The binder covers a surface made mostly of loops on its target, a DUF488 family protein from Bacillota. A glycine- and proline-containing loop runs through this patch, flanked by aromatic and charged side chains.

Target sequence: MNSTNGSNAVVITGSVSSIRSIDCDEIWQITRGGPDVGDAARVFAFAPSPALFQEYRNHWRQKDPEEWWGLYVRQFREELHSQEVEIAVEKLHARVESGRTIALVCFCKDSQYCHRSLVAEFLKDRGFIVEEHQSPRPIDSGIAQVTMFV

Starting design, a 93-residue minibinder: HVEGMSPEELEEFMLRLMRENFGYSREEFENLMGPEEGLLDDPELYIEAMAEQLRRRAAARAAAGESGVSPEEVERAVEEIKAALRAYARALQ

All structures and effects described here come from computation, with nothing measured in the laboratory. Each candidate is made from the template, meaning the best design so far, and is compared with it. Changes always refer to the binder.

What happens to predicted binding if we go with D41S+Y46I?

Prediction: It gets weaker. In helix 3, binder D41 hydrogen bonds to target S15 and S17 and rests against K109, whereas serine only grazes target F107. In helix 4, isoleucine keeps the tyrosine's contacts with target P35 and F107. The binder also shifts position. Losing the aspartate's bonds is a plausible cause, but the changes cannot be judged separately.

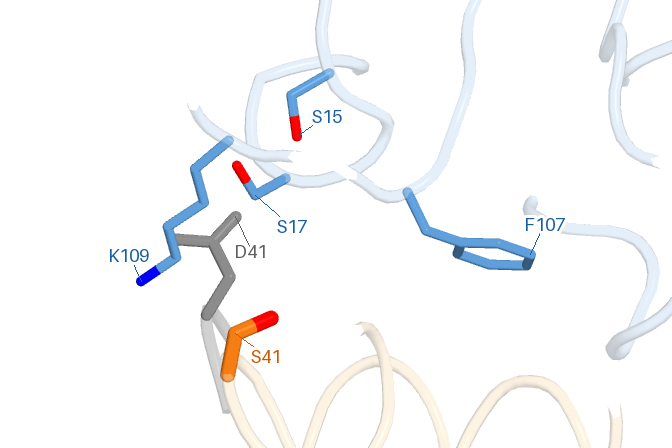
D41S with target S15, S17, F107 and K109; in the close-ups, the old side chain is gray, the new one orange and the target's residues blue. Throughout, dashed lines are the polar contacts of just the one model drawn; a bond that most other predictions lack is treated as absent in the text.

Is L45R expected to be deleterious to binding of the target?

Prediction: Yes, severely. Binder L45, in helix 4, lies against target V16 and V37. Arginine makes only glancing contact with target V16, S17 and R20, and the salt bridge from binder E30 to target R57 disappears, although binder E11 forms one instead. A charged group probably suits these greasy valines poorly.

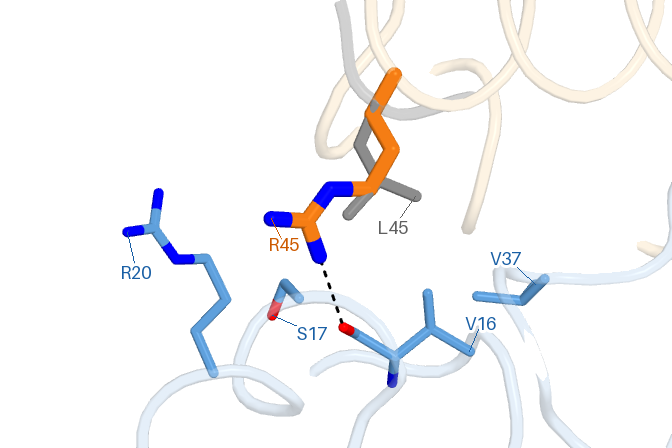
L45R with target V16, S17, R20 and V37.

True or false: L32F would cost the binder some of its predicted binding.

Prediction: True, binding is lost. Binder L32, in helix 2, nestles against target G34 and P35 and forms a backbone-to-backbone hydrogen bond with that glycine. Phenylalanine loses the bond and hardly reaches either residue, while neighbouring bonds to target R57 and R61 also break. The rigid ring may fit too awkwardly for the backbones to meet.

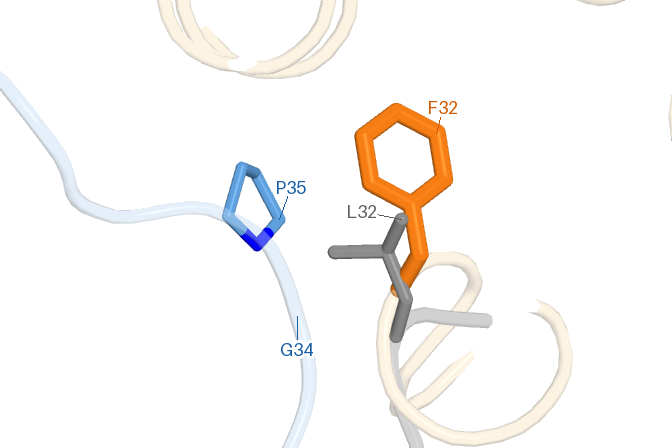
L32F with target G34 and P35.

How does predicted binding respond if we go with N31I?

Prediction: It improves. Binder N31, in helix 2, touches target F53 and hydrogen bonds to R57. Isoleucine trades these contacts for packing against target R32 and keeps the backbone bond to target G34. Some other polar contacts go, including binder E30's salt bridge, so the contacts alone do not explain the gain. A nonpolar side chain may simply be easier to bury here. N31I joins the template.

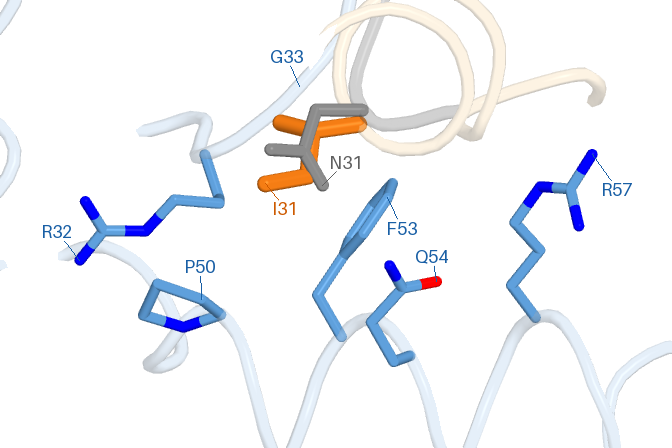
N31I with target R32, G33, F53 and R57.

Is R56K predicted to be deleterious to binding?

Prediction: No, it is neutral. Binder R56, in helix 4, forms a salt bridge with target D36. Lysine keeps the charge but finds no lasting partner, while binder D41 regains a bond to target S15 that lapsed with N31I. The salt bridge appears dispensable in this setting. The template keeps arginine.

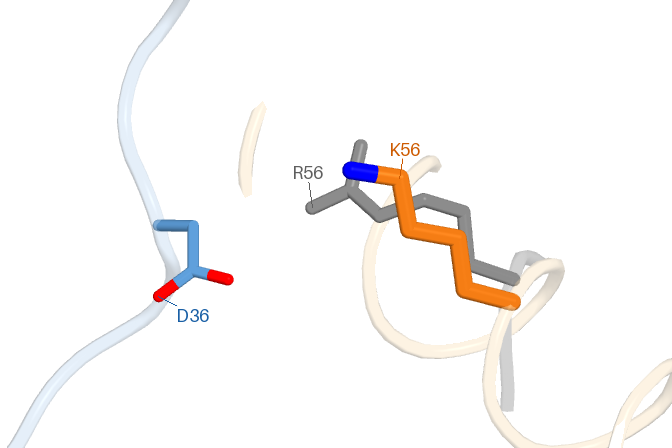
R56K with target D36.

True or false: A49L+Q53H would cost the binder some of its predicted binding.

Prediction: False; it gains binding. Both positions are in helix 4. Leucine meets target P35 and V37 as alanine does, but offers more nonpolar surface. Histidine preserves the glutamine's packing against target P35 and its bond to the backbone of D36, and adds a bond to that aspartate's side chain. Binder R56 now reaches the backbone of target G38 and pairs with D39, though binder L45 leaves target V37. Either change could be responsible, and both are carried forward.

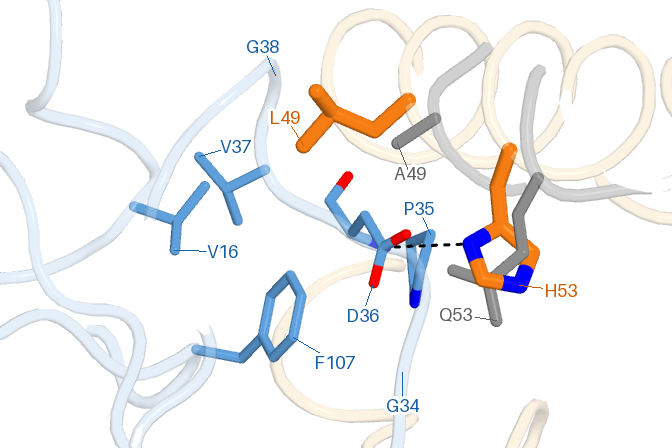
A49L+Q53H with target P35, D36, V37 and G38.

What happens to predicted binding with Y46E?

Prediction: It gets much weaker. The ring of binder Y46 lies against target P35 and F107, which glutamate scarcely contacts. Binder E36 also loses its salt bridge with target R61. The likely problem is a charge placed on a nonpolar patch. The earlier isoleucine at least kept this packing, although its own effect on binding is unresolved.

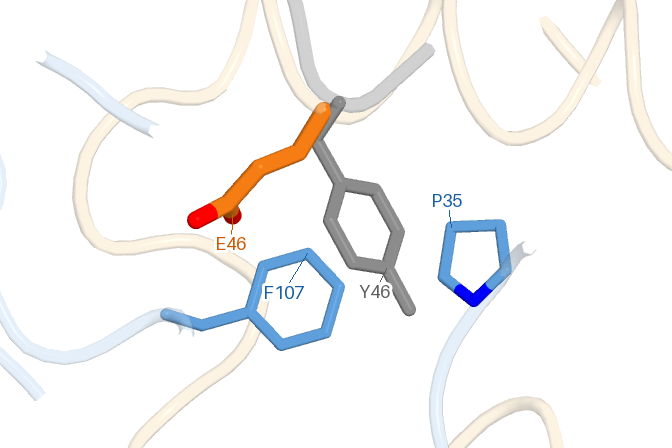
Y46E with target P35 and F107.

Is E36P expected to be deleterious to binding of the target?

Prediction: No, it makes little difference. Binder E36, in helix 3, leans on target R61 and forms a salt bridge with it. Proline nearly loses touch with that arginine, while the adjacent binder P35 picks up target Y56. An exposed ion pair may be worth little because water competes for both charges. The template keeps glutamate.

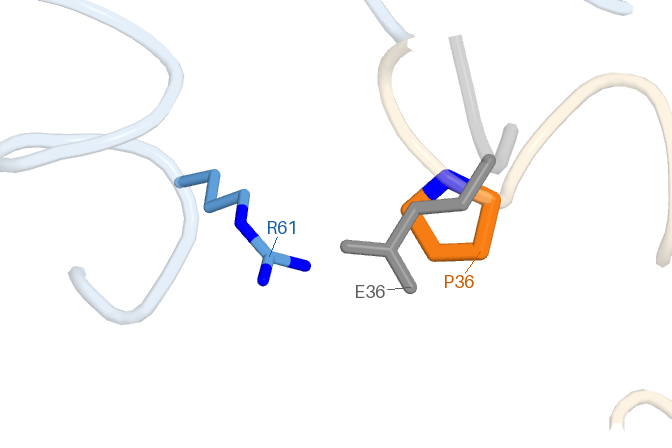
E36P with target R61.

True or false: P35A would reduce the binder's predicted binding.

Prediction: False; binding strengthens. The binder's P35, in the loop between helices 2 and 3, contacts target G33, G34 and F107. Alanine retains only F107, and a few nearby contacts fade too, so the contacts give no clear reason for the gain. Perhaps removing the proline ring lets the loop settle with less strain. P35A enters the template.

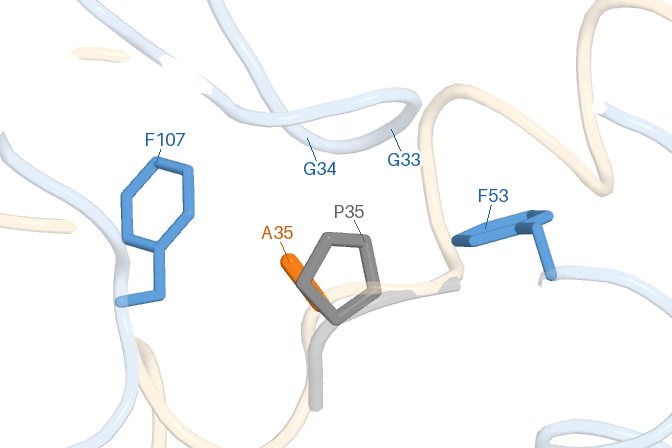
P35A with target G33, G34, F53 and F107.

What does going with E30D do to predicted binding?

Prediction: Nothing really; it is roughly unchanged. Binder E30, in helix 2, now rests against target R57 and hydrogen bonds to it through its own backbone. The shorter aspartate only brushes target F53 and R57, suggesting that this contact contributes little. Glutamate stays.

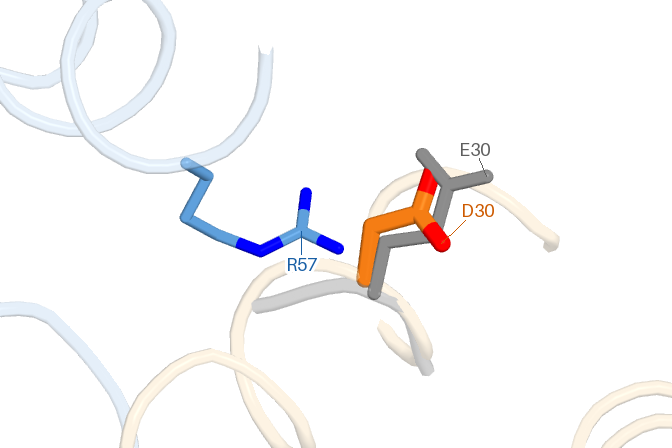
E30D with target R57.

Is M50K predicted to be deleterious to binding?

Prediction: Yes, strongly so. In helix 4, methionine and lysine both pack against target P35, but with lysine the backbone bond between binder L32 and target G34 is lost. Burying a charge beside the proline probably unsettles the fit around this loop, even though the side chain still reaches its partner.

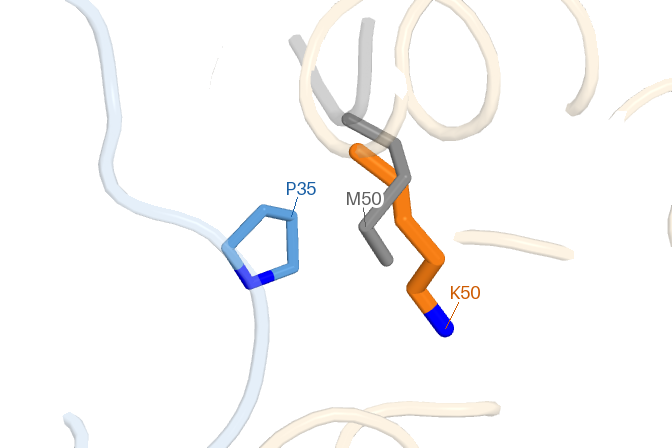
M50K with target P35.

True or false: L32R would cost the binder some of its predicted binding.

Prediction: True, and the loss is large. Arginine keeps the backbone bond to target G34, bonds to that backbone through its side chain too, and forms a salt bridge with target D36. However, it abandons target P35 and brings its positive charge close to target R42. Binder H53 also loses contacts with target P35 and D36. Together with L32F, this suggests that leucine's snug nonpolar fit matters more than extra polar bonds.

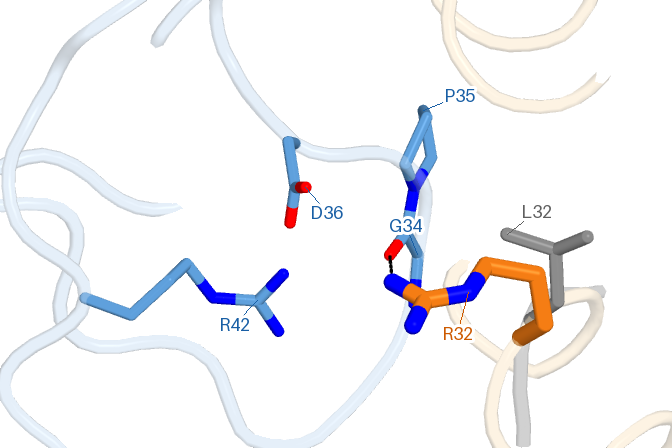
L32R with target G34, P35, D36 and R42.

What happens to predicted binding if we go with I31V?

Prediction: It stays about the same. In the current template, the only steady contact of binder I31 is its backbone bond to target G34. Valine preserves that bond and settles against target F53. A slightly smaller hydrophobic side chain seems to serve equally well, and the template keeps isoleucine.

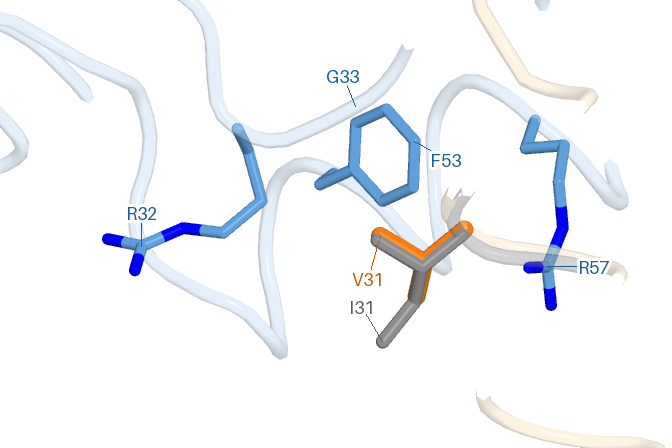
I31V with target R32, G33, F53 and R57.

Is M33Y expected to be deleterious to binding of the target?

Prediction: Yes, it is deleterious. Neither methionine nor tyrosine at this helix 2 position has a lasting target contact, and binder I31 and E37 actually gain packing, against target R32 and Y56 respectively. The contacts leave the result unexplained, though the bulky ring might disturb the binder's own packing.

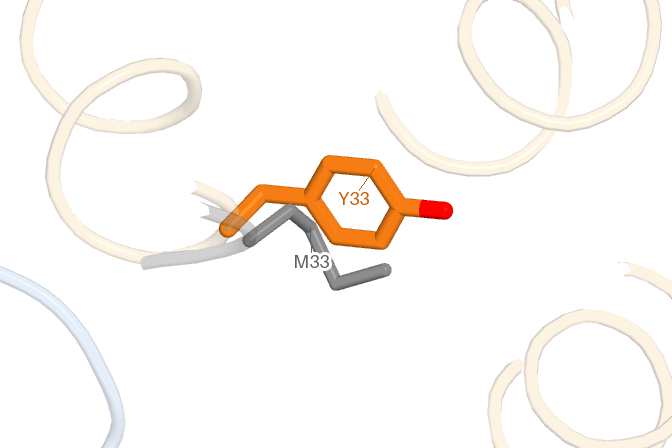
M33Y, with no target residue near enough to be drawn.

True or false: E37Y would weaken the binder's predicted hold on the target.

Prediction: True, it weakens. Binder E37, in helix 3, now lies against target F107 and C108. Tyrosine leaves them, hydrogen bonding to the backbone of target R61 and touching T147 and M148. The ring may be too large for the glutamate's place, and its new contacts apparently do not compensate.

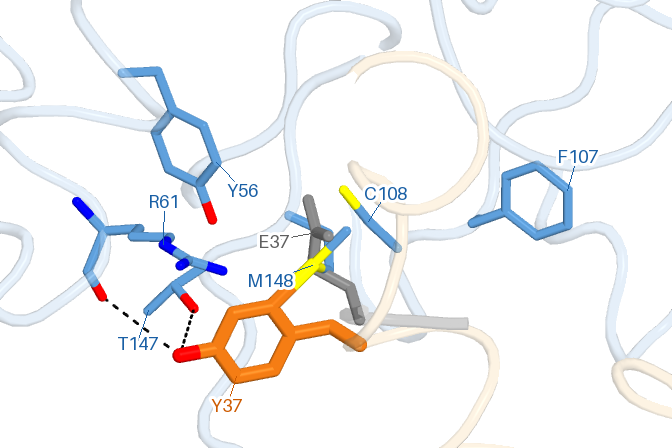
E37Y with target R61, F107, C108, T147 and M148.

How does predicted binding respond if we go with E37P?

Prediction: It gets far weaker. Proline also leaves target F107 and C108, touching Y56 instead, and the binder shifts on the target. Binder A35 loses target F107, while binder E36 swaps its salt bridge with target R61 for contacts with T31, R32 and G33. Besides giving up the glutamate's packing, proline lacks a backbone hydrogen bond donor and may distort helix 3.

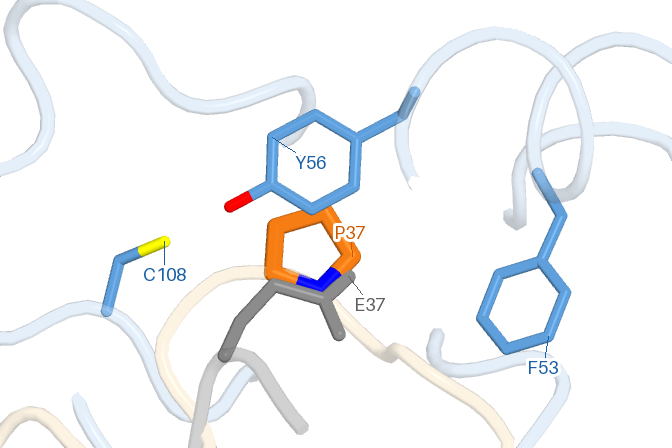
E37P with target F53, Y56 and C108, the old binder overlaid on the new pose.

Is I31L predicted to be deleterious to binding?

Prediction: No, it is neutral. Like valine, leucine maintains the backbone bond to target G34 and adds contact with target F53. This position appears to prefer an aliphatic side chain to asparagine without being particular about its shape. Isoleucine stays.

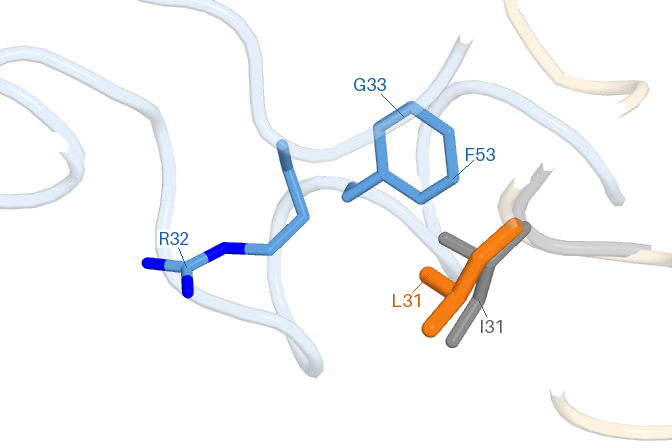
I31L with target R32, G33 and F53.

The best design overall carries N31I+P35A+A49L+Q53H. It is predicted to bind far better than the starting design, and its interface is modelled with confidence.

Final sequence: HVEGMSPEELEEFMLRLMRENFGYSREEFEILMGAEEGLLDDPELYIELMAEHLRRRAAARAAAGESGVSPEEVERAVEEIKAALRAYARALQ

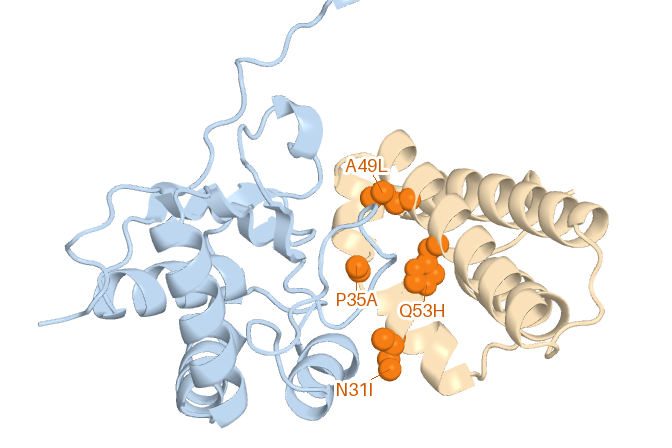
The whole final complex, with the target pale blue, the binder pale orange and the side chains that differ from the start as orange spheres.

The predictions favor a binder that surrounds target P35 with uncharged, largely hydrophobic side chains: leucine at binder position 32, tyrosine at 46 and methionine at 50, with L45 extending the patch to target V16. The backbones of binder residues 31 and 32 bond to target G34. Isoleucine, valine or leucine suits position 31, and alanine is preferred to proline at 35. Binder L49 and H53 are favored as a pair, covering target P35, D36 and V37.

Among the polar positions, the models favor keeping binder E37 against target F107 and C108. Binder D41 is also worth retaining for its bonds to target S15 and S17, although it is never changed alone. Binder positions 30, 36 and 56 each tolerate the substitution tried, despite losing contacts.

The largest predicted penalties come from a charge at binder position 32, 45, 46 or 50, or a proline at 37. The predictions also argue against the aromatic rings tried at 32, 33 and 37, and against trading close nonpolar packing for an extra salt bridge.